# Fitting an antibody to ribosome-binding factor A

The surface this antibody covers on ribosome-binding factor A, from Sorangium cellulosum, is a patchwork of helices and loops. Arginines and aspartates dot it, alongside a proline and a few other nonpolar residues.

Target sequence: MSGVVKRATRVAERLREDLSNLLRDLRDPRIAGVLVSRVEITDDLQSAKVHVRHEFGAEDAAARRALLKGLEAASGRLRRDVARTMGLRVVPTLRFFYDEGPDAERRIEELLREIKDGSSGERS

Starting antibody variable domains: VH: QVQLVQSGAEVKKPGASVKVSCKGSGYTFKYNYMHWVRQAPGQRLEWIGEINTFKGVTKYNQKFKGRVTLTVDISASTAYMELSSLRSEDTAVYYCARSDYDYGGSVFDIWGQGTLVTVSS VL: DVVMTQSPLSLPVTPGEPASISCRSSQSVVSYSGRNRLNWYLQKPGQSPQLLIYGVSNRASGVPDRFSGSGSGTDFTLKISRVEAEDVGVYYCMQPLQSPFTFGQGTKVEIK

Backbone model:
């Protein structure tokens, strides 16, 4: 049990790194500017949830849908490339989800900065 | 037929700006890239930059940093390159070229006819 | 920047004879996915460049089979098995892997 969980975590991190690099090789305009936020993989290593976002801030719903469509269209190619780069005989099925968490986190950071600036504050 | 048609030749003085247009026809303009490449007399081809025709995201050759702006008008199927602070060294033929994103690389499969920009005092 | 170096820079040929053009890159042009990113373009006199070969060895639509490309990593070759009069012009190799995308100096092929 413990060894299986540790292995799945290691495979998930390697998969995140490989997908990040492989996605930069793809030229589909729908997936331009994608970041892989995290990868969650099942203990049997057969399925992976790949959480993605746009590198430079929030995008509208149409851009998010286009990103996911582009990633699904590329999923077979991505699995083959992952098999090559990671040396895996069996590559997890990839499912893509938009990660909305960073937008909420950035807003919190902006609010905290405003509080610090207002409370510490010399102004020019 | 797939083609790219560029605006006509321009003569400019040093310090001026130029804006070259490139109209695509015969294909779906959206979901592609437009590249700009120049060729000074007797010189090799030189890549200026690219623009994503879906979202307008750009990537530039750092040699032109701060002087080049690429834009698109998707509804008019037209890409634009604006080069500012012109110098005599910018005298060249400027090409637009479409890239096919299939199979992972910038493959410039269709080129415009070229636009001569001459910069002289 | 990745420097692309072509040899020879001038190639006078007799029609019907083979021709060979070398292209060397200063760094590997192999992508993370293992694909060689190397294209060849031909610029005929007075014309815009046109795509000849992409991905090292794939002929563009309408390109005759007398044109072939080979190589990997940093060393690439374009061959014309039997040069014809319409093959005159300047041939460029180009790497579209790393920004800025870069071209070779060109090889001018002309009839003796």
């Amino acid at each position: 049990m413990s060894g299986v969980v540790k292995r799945a975590t290691r495979v998930a991190e390697r998969l995140r790194e490989d997908l990040s690099n492989l996605l930069r090789d793809l030229r589909d305009p729908r997936i331009a500017g994608v970041l892989v936020s995290r990868v969650e993989i099942t203990d049997d290593l057969q399925s992976a949830k790949v959480h993605v976002r746009h590198e430079f801030g929030a995008e509208d719903a149409a851009a998010r849908r286009a990103l996911l469509k582009g990633l699904e269209a590329a999923s077979g190619r991505l699995r083959r490339d992952v098999a090559r780069t990671m040396g895996l005989r069996v590559v997890p099925t990839l499912r893509f989800f938009y990660d909305e968490g960073p937008d909420a986190e950035r807003r919190i950071e902006e609010l905290l900065r405003e509080i610090k600036d207002g409370s510490s504050g010399e102004r020019s | 037929q797939v083609q790219l048609v560029q605006s006509g030749a321009e003569v400019k003085k040093p310090g001026a700006s130029v804006k070259v247009s490139c109209k695509g026809s015969g294909y779906t303009f959206k979901y592609n890239y437009m590249h700009w490449v120049r060729q000074a007399p007797g010189q090799r081809l030189e890549w200026i930059g690219e623009i994503n025709t879906f979202k307008g995201v750009t990537k530039y050759n750092q040699k032109f940093k701060g002087r080049v702006t690429l834009t698109v008008d998707i509804s008019a199927s037209t890409a634009y390159m604006e080069l500012s602070s012109l110098r005599s060294e910018d005298t060249a033929v400027y090409y637009c070229a479409r890239s096919d994103y299939d199979y992972g690389g910038s493959v410039f499969d269709i080129w415009g006819q070229g636009t001569l920009v001459t910069v002289s005092s | 920047d990745v420097v692309m170096t072509q040899s020879p820079l001038s190639l006078p040929v007799t029609p019907g004879e083979p021709a060979s053009i070398s292209c060397r890159s200063s760094q590997s042009v192999v992508s993370y996915s293992g694909r060689n990113r190397l294209n060849w373009y031909l610029q005929k006199p007075g014309q815009s460049p046109q795509l000849l070969i992409y991905g090292v060895s794939n002929r563009a639509s309408g390109v005759p089979d007398r044109f072939s490309g080979s190589g990997s990593g940093t060393d690439f070759t374009l061959k014309i098995s039997r040069v014809e009069a319409e093959d005159v012009g300047v041939y460029y190799c180009m790497q579209p892997l790393q920004s800025p995308f870069t071209f070779g100096q060109g090889t001018k092929v002309e009839i003796k």

The structures are computed, and every effect on binding is a prediction rather than a measurement. Numbering runs sequentially along each chain, following no antibody convention.

At the start, the heavy chain surrounds the target loop from Arg27 to Arg30, while the light chain lies against the helices carrying target Asp18 and Asp81. Each design is compared with the current lead, initially this starting antibody.

## Heavy-chain serine 99 to asparagine and glycine 104 to aspartate

Both positions sit in the third heavy-chain binding loop. Ser99 has no steady target contact, and Gly104 only grazes target Asp25.

Predicted binding is stronger, and this design becomes the current lead. Asn99 hydrogen-bonds to target Arg27, and Asp104 forms a salt bridge with target Arg77. Each offers oxygen to a positively charged side chain, so either could explain the gain.

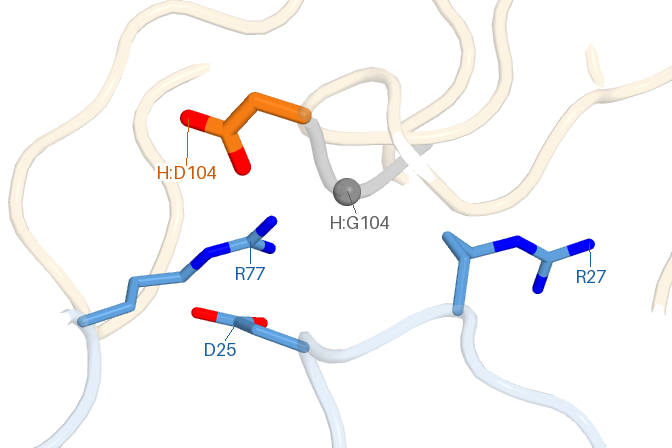
Heavy-chain glycine 104 to aspartate, with the old residue gray, the new one orange, and target Asp25, Arg27 and Arg77 blue. Throughout, dashed lines are the polar contacts of just the one model drawn; the discussion ignores those that don't recur across predictions.

## Heavy-chain asparagine 99 to glycine, tyrosine 101 to valine and serine 106 to glycine; light-chain tyrosine 32 to asparagine

Asn99 and Ser106 hydrogen-bond to target Arg27, and Tyr101 lies along the same target loop. Tyr32, in the first light-chain loop, hydrogen-bonds to target Asp18 and rests against Asn21, Leu22 and Thr85.

The design ranks far lower. Both glycines give up their bonds to Arg27, and Asn32 finds polar partners but loses target Asp18, Leu22 and Thr85. Shrinking these side chains probably removes too much contact.

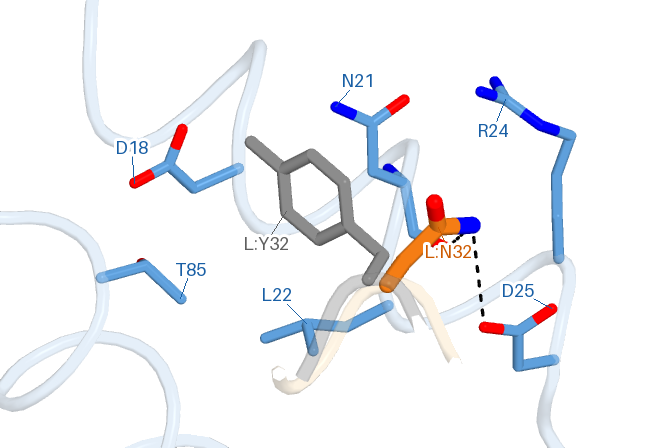
Light-chain tyrosine 32 to asparagine, beside target Asp18, Asn21, Leu22 and Thr85.

## Heavy-chain tyrosine 33 to glutamate; light-chain tyrosine 32 to methionine

Tyr33, in the first heavy-chain loop, presses against target Arg27 and Pro29 and hydrogen-bonds to the Arg27 backbone. Light-chain Tyr32 covers the patch around target Leu22.

The result is far inferior by the score. The antibody cannot be placed reliably, so its new contacts are unknown. Losing two aromatic rings is a plausible cause.

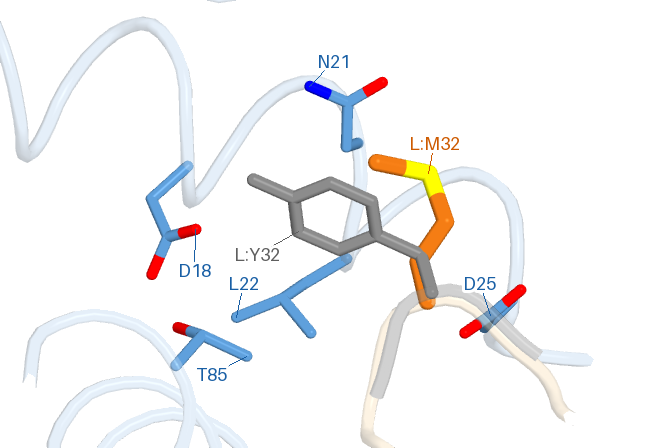
Light-chain tyrosine 32 to methionine, overlaid on the earlier pose near target Asp18 and Leu22.

## Light-chain serine 31 to threonine and tyrosine 32 to asparagine

Ser31 hydrogen-bonds to target Asp25, while its neighbor Tyr32 reaches target Asp18, Asn21, Leu22 and Thr85.

Predicted binding is weaker. Thr31 merely touches Asp25, and light-chain Ser33 loses its hydrogen bonds to that residue. Asn32 bonds to target Asn21 and Asp25, but its small amide seems a poor replacement for a broad ring.

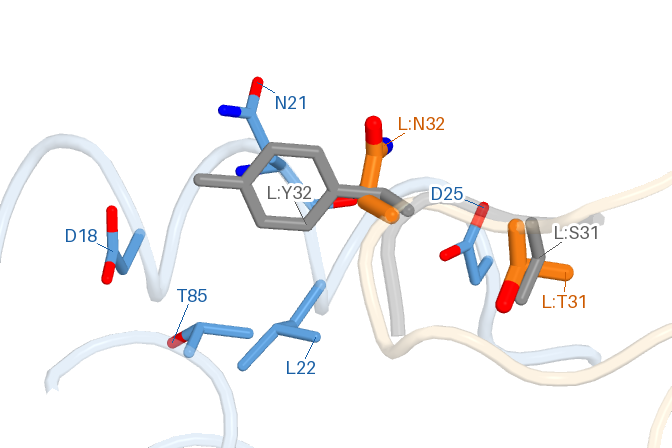
Light-chain serine 31 to threonine and tyrosine 32 to asparagine, with target Asn21 and Asp25.

## Heavy-chain tyrosine 33 to phenylalanine and glycine 105 to valine

Tyr33 both packs against and hydrogen-bonds to target Arg27, which Gly105 only brushes.

This pair ranks lower. Phe33 keeps the packing but, lacking a hydroxyl, drops the bond, and Val105 adds little contact. Although new contacts appear elsewhere, the missing hydroxyl or the loss of a flexible glycine may outweigh them.

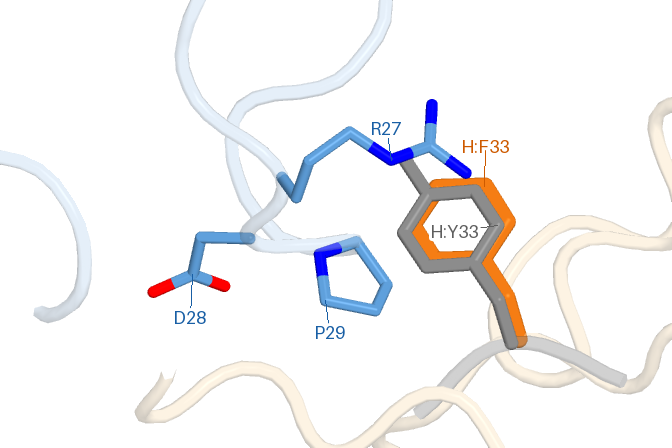
Heavy-chain tyrosine 33 to phenylalanine, against target Arg27, Asp28 and Pro29.

## Heavy-chain tyrosine 33 to arginine and asparagine 99 to tyrosine

In the current lead, both residues hydrogen-bond to target Arg27.

Predicted binding is much weaker, and no dependable pose emerges. Designs with either charge at position 33 have now fared badly, which suggests a preference for the neutral ring, though both carry a second substitution.

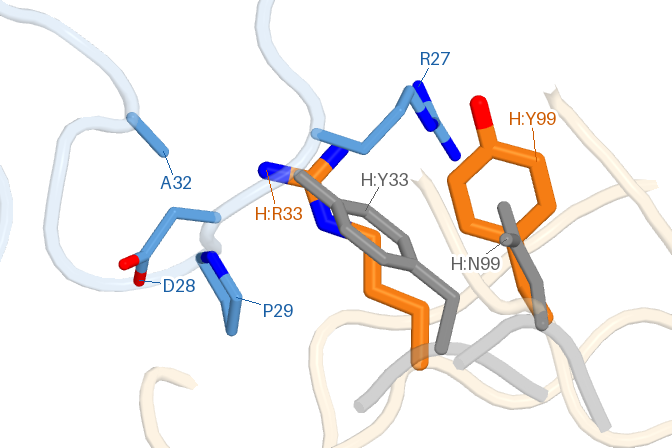
Heavy-chain tyrosine 33 to arginine and asparagine 99 to tyrosine, overlaid on the earlier pose near target Arg27 and Pro29.

## Heavy-chain threonine 53 to proline and lysine 55 to phenylalanine

In the second heavy-chain loop, Thr53 makes no lasting contact, while Lys55 forms a salt bridge with target Glu59.

The design ranks higher, and both substitutions carry forward. Pro53 settles against target Pro29, and heavy-chain Asn52 gains a hydrogen bond to that residue's backbone. Phe55 makes only glancing contacts. A snugger fit around Pro29 may repay the loss of the salt bridge and of the heavy-chain Tyr33 hydrogen bond.

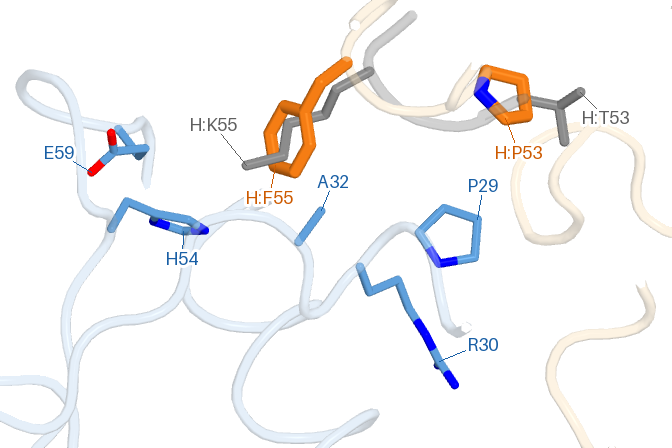
Heavy-chain threonine 53 to proline and lysine 55 to phenylalanine, near target Pro29, His54 and Glu59.

## Heavy-chain lysine 30 to alanine and tyrosine 101 to serine; light-chain serine 31 to alanine and arginine 35 to glycine

Lys30 and Ser31 skim target Pro29 and Asp25, respectively, and Tyr101 leans on target Asp28. Arg35 pairs with target Asp81 but also sits near the like-charged Arg84.

Superior by the score, this design takes over as the current lead. Ser101 keeps the Asp28 contact, and both it and heavy-chain Tyr103 make backbone hydrogen bonds to target Arg77. Heavy-chain Asp104 adds a salt bridge to target Arg80, and light-chain Gly34 replaces Ser33 in bonding to Arg84. Less bulk and less charge repulsion may let the loops settle closer, though no single substitution can claim the credit.

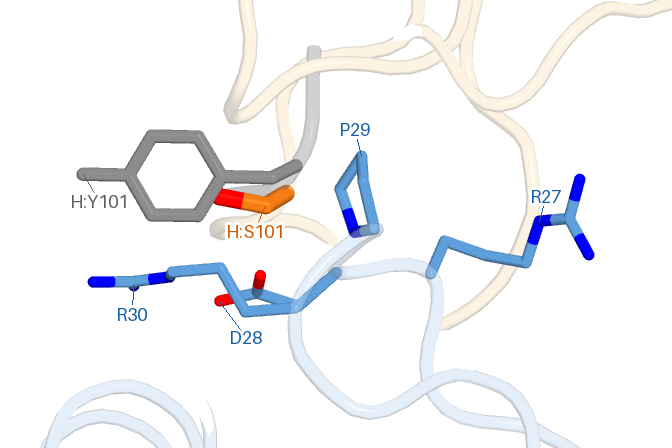
Heavy-chain tyrosine 101 to serine, beside target Arg27, Asp28 and Pro29.

## Heavy-chain glycine 105 to histidine and serine 106 to threonine; light-chain tyrosine 32 to asparagine and serine 33 to aspartate

Gly105 brushes target Asp25 and Arg27, and Ser106 hydrogen-bonds to Arg27. Tyr32 occupies its helical patch, with Ser33 against target Asp81.

Predicted binding weakens. Thr106 loses the hydrogen bond, and Asn32 again leaves target Asp18, Leu22 and Thr85 behind. Asp33 pairs with target Arg84 but lies near Asp81, so repulsion may offset that attraction.

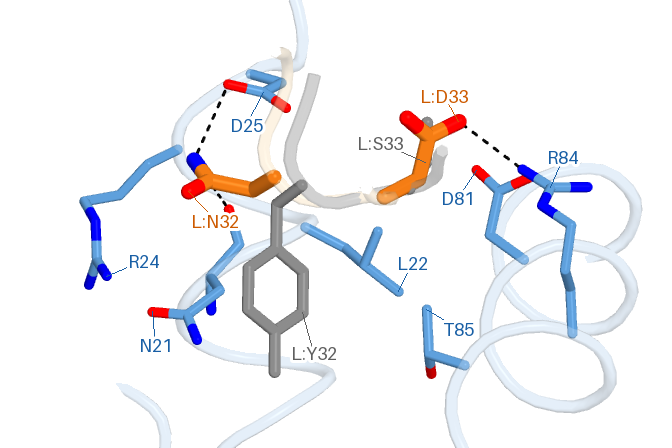
Light-chain tyrosine 32 to asparagine and serine 33 to aspartate, near target Asn21, Asp81 and Arg84.

## Heavy-chain proline 53 to threonine, phenylalanine 55 to proline, aspartate 102 to glutamate and aspartate 104 to glycine

Pro53 rests on target Pro29, and Phe55 now on target His54. Asp102 grazes target Arg77, while Asp104 bridges Arg77 and Arg80.

This combination ranks far lower. Positions 53, 102 and 104 lose steady contact, Pro55 shifts to target Ala58, and heavy-chain Phe54 comes away from target Pro29 and Arg30. Lost packing and lost salt bridges probably both contribute.

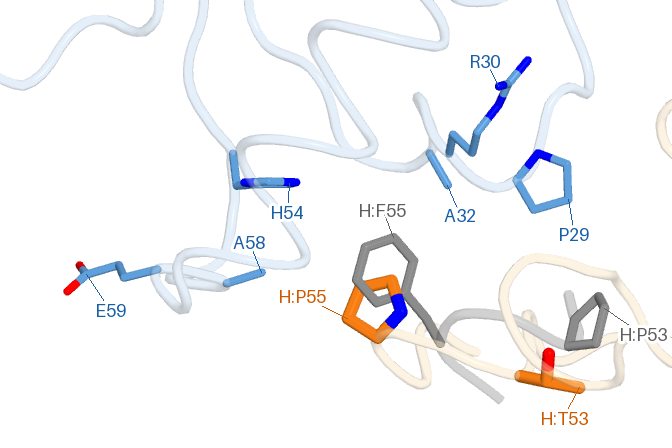
Heavy-chain proline 53 to threonine and phenylalanine 55 to proline, with target Pro29, His54 and Ala58.

## Heavy-chain asparagine 52 to proline and phenylalanine 55 to proline

Asn52 touches target Pro29 and hydrogen-bonds to its backbone, while Phe55 meets target His54.

Predicted binding is far weaker. Pro52 still packs against the target but cannot donate a hydrogen bond, and Pro55 has no steady partner. Two more prolines around heavy-chain Pro53 may also distort the loop.

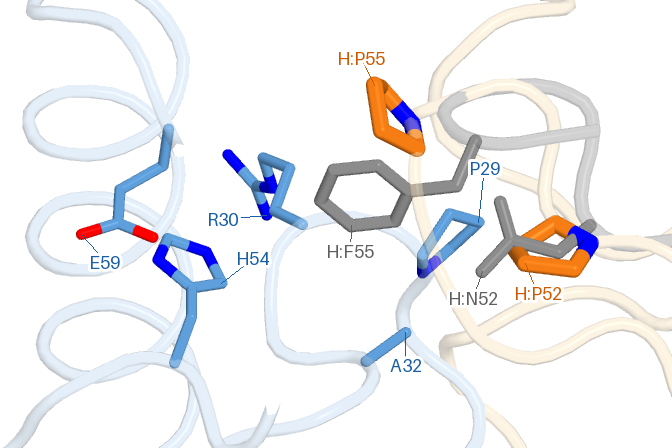
Heavy-chain asparagine 52 to proline and phenylalanine 55 to proline, near target Pro29, Ala32 and His54.

## Heavy-chain asparagine 32 to tyrosine, glutamate 50 to aspartate, phenylalanine 54 to tyrosine and asparagine 99 to tyrosine

Asn32 and Asn99 hardly touch the target. Glu50 forms a salt bridge with target Arg27, and Phe54 nestles among target Pro29, Arg30, Ala63 and Ala66.

By the score, this design is far inferior. Asp50 keeps the bridge and Tyr99 packs against Arg27, but heavy-chain Ser106 loses its bond there. Tyr54 gives up Arg30 and Ala63. Crowding near Arg27, or a hydroxyl in a largely nonpolar spot, could be responsible.

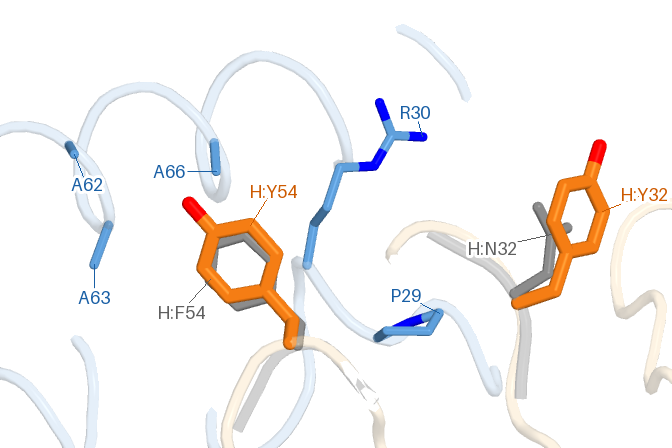
Heavy-chain phenylalanine 54 to tyrosine and asparagine 32 to tyrosine, with target Pro29, Arg30, Ala63 and Ala66.

## Heavy-chain serine 101 to isoleucine and aspartate 104 to glycine

Ser101 touches target Asp28 and bonds through its backbone to target Arg77. Asp104 pairs with both Arg77 and Arg80.

The design ranks lower. Ile101 retains only the Asp28 contact, and Gly104 cannot form salt bridges. A looser hold on these arginines is the likely cost.

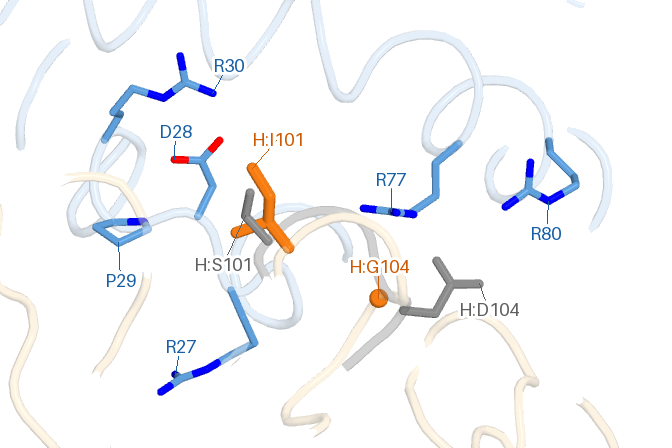
Heavy-chain serine 101 to isoleucine and aspartate 104 to glycine, near target Asp28, Arg77 and Arg80.

## Heavy-chain phenylalanine 55 to leucine, asparagine 99 to methionine, aspartate 102 to isoleucine and aspartate 104 to glycine

Phe55 lies against target His54, and Asp104 engages target Arg77 and Arg80. Asn99 and Asp102 make only faint contacts.

Predicted binding is weaker. Met99 packs against target Arg27 and Gly104 bonds to its backbone, but heavy-chain Ser106 loses its hydrogen bond and Leu55 leaves His54. The new contacts apparently cannot make up for these losses and the missing salt bridges.

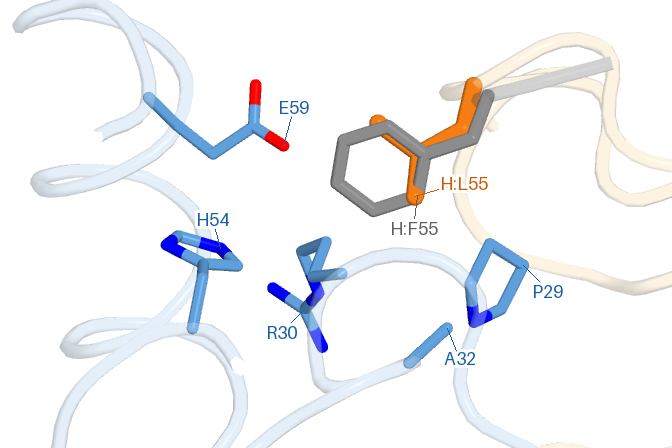
Heavy-chain phenylalanine 55 to leucine, beside target Pro29, Ala32 and His54.

## Heavy-chain glutamate 50 to arginine and glycine 105 to tyrosine; light-chain serine 33 to tyrosine and glycine 34 to tryptophan

Glu50 pairs with target Arg27, which Gly105 skims. Ser33 touches target Asp81, and the Gly34 backbone bonds to target Arg84.

The design ranks far lower, with no trustworthy placement on the target. Arg50 would be expected to repel Arg27, and three large rings may not fit where small residues sat.

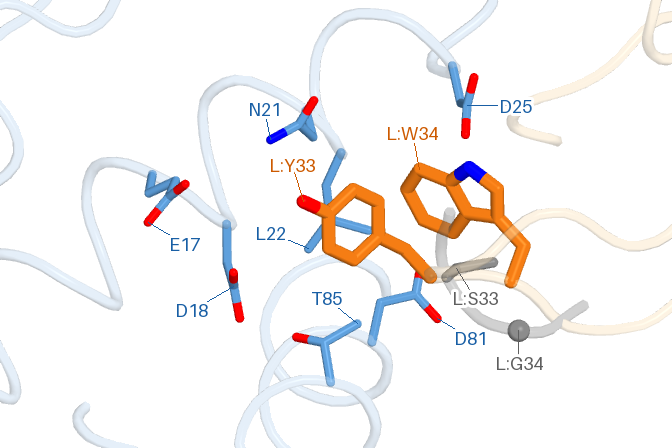
Light-chain serine 33 to tyrosine and glycine 34 to tryptophan, overlaid on the earlier pose near target Asp25 and Asp81.

## Heavy-chain tyrosine 31 to phenylalanine and serine 106 to aspartate

Tyr31 lies against target Arg30, and Ser106 hydrogen-bonds to target Arg27.

Predicted binding is essentially unchanged, so the current lead stays. Phe31 preserves the packing, suggesting that the hydroxyl matters little here. Asp106 forms a salt bridge with Arg27, which may add little because heavy-chain Glu50 already supplies a countercharge.

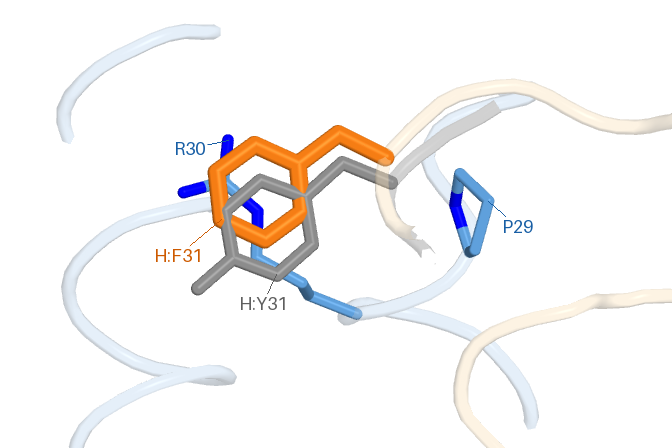
Heavy-chain tyrosine 31 to phenylalanine, beside target Pro29 and Arg30.

## Heavy-chain asparagine 52 to serine; light-chain glycine 34 to lysine

Asn52 hydrogen-bonds to the backbone of target Pro29, and Gly34 uses its own backbone to bond to target Arg84.

The pair is far inferior by the score. Both bonds disappear, as does the one from heavy-chain Tyr103 to target Arg77. Serine may be too short for the job, and lysine may disfavor a backbone shape that glycine allows.

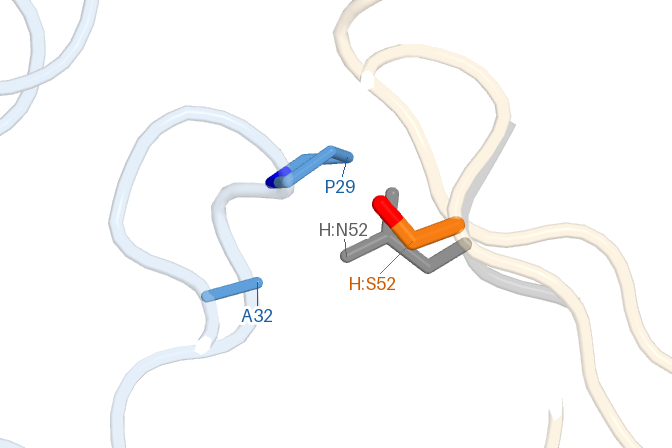
Heavy-chain asparagine 52 to serine, near target Pro29 and Ala32.

## The best design and what this target favors

The eighth design is the best overall, with far stronger predicted binding than the start and a confidently modeled interface. It carries heavy-chain Ala30, Pro53, Phe55, Asn99, Ser101 and Asp104, plus light-chain Ala31 and Gly35.

Final sequence: VH: QVQLVQSGAEVKKPGASVKVSCKGSGYTFAYNYMHWVRQAPGQRLEWIGEINPFFGVTKYNQKFKGRVTLTVDISASTAYMELSSLRSEDTAVYYCARNDSDYDGSVFDIWGQGTLVTVSS VL: DVVMTQSPLSLPVTPGEPASISCRSSQSVVAYSGGNRLNWYLQKPGQSPQLLIYGVSNRASGVPDRFSGSGSGTDFTLKISRVEAEDVGVYYCMQPLQSPFTFGQGTKVEIK

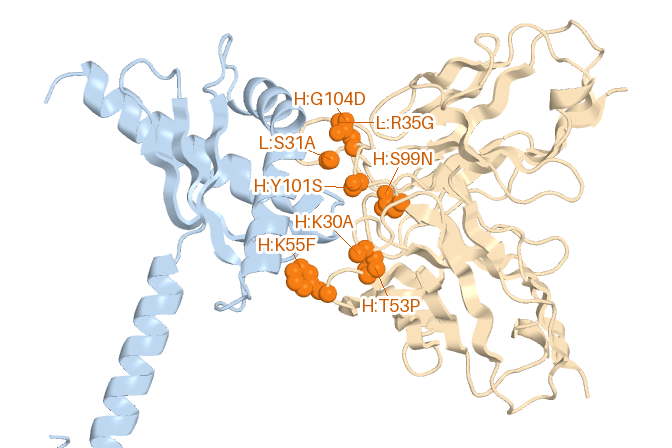
The final complex, with the target pale blue, the antibody pale orange and side chains that differ from the start as orange spheres.

Because substitutions always come in groups here, the lessons for individual positions are inferences. Around target Pro29 and Arg30, the predictions favor a cradle of rings: heavy-chain Tyr33, Pro53, Phe54 and either tyrosine or phenylalanine at 31. Heavy-chain Asn52 supplies a hydrogen bond, and Phe55 extends the packing to target His54.

For the target's arginines, they favor acids and hydrogen-bond acceptors. Heavy-chain Glu50 and a serine or aspartate at 106 meet Arg27, while heavy-chain Asp104 spans Arg77 and Arg80, with the backbone at 101 and 103 also holding Arg77. On the light chain, they favor Tyr32 across the helices, followed by small residues at 33 to 35.

The predictions argue against removing the central tyrosines or heavy-chain Asp104, putting proline at heavy-chain 52 or 55, placing positive charge near the target's arginines, and crowding the first light-chain loop with additional rings.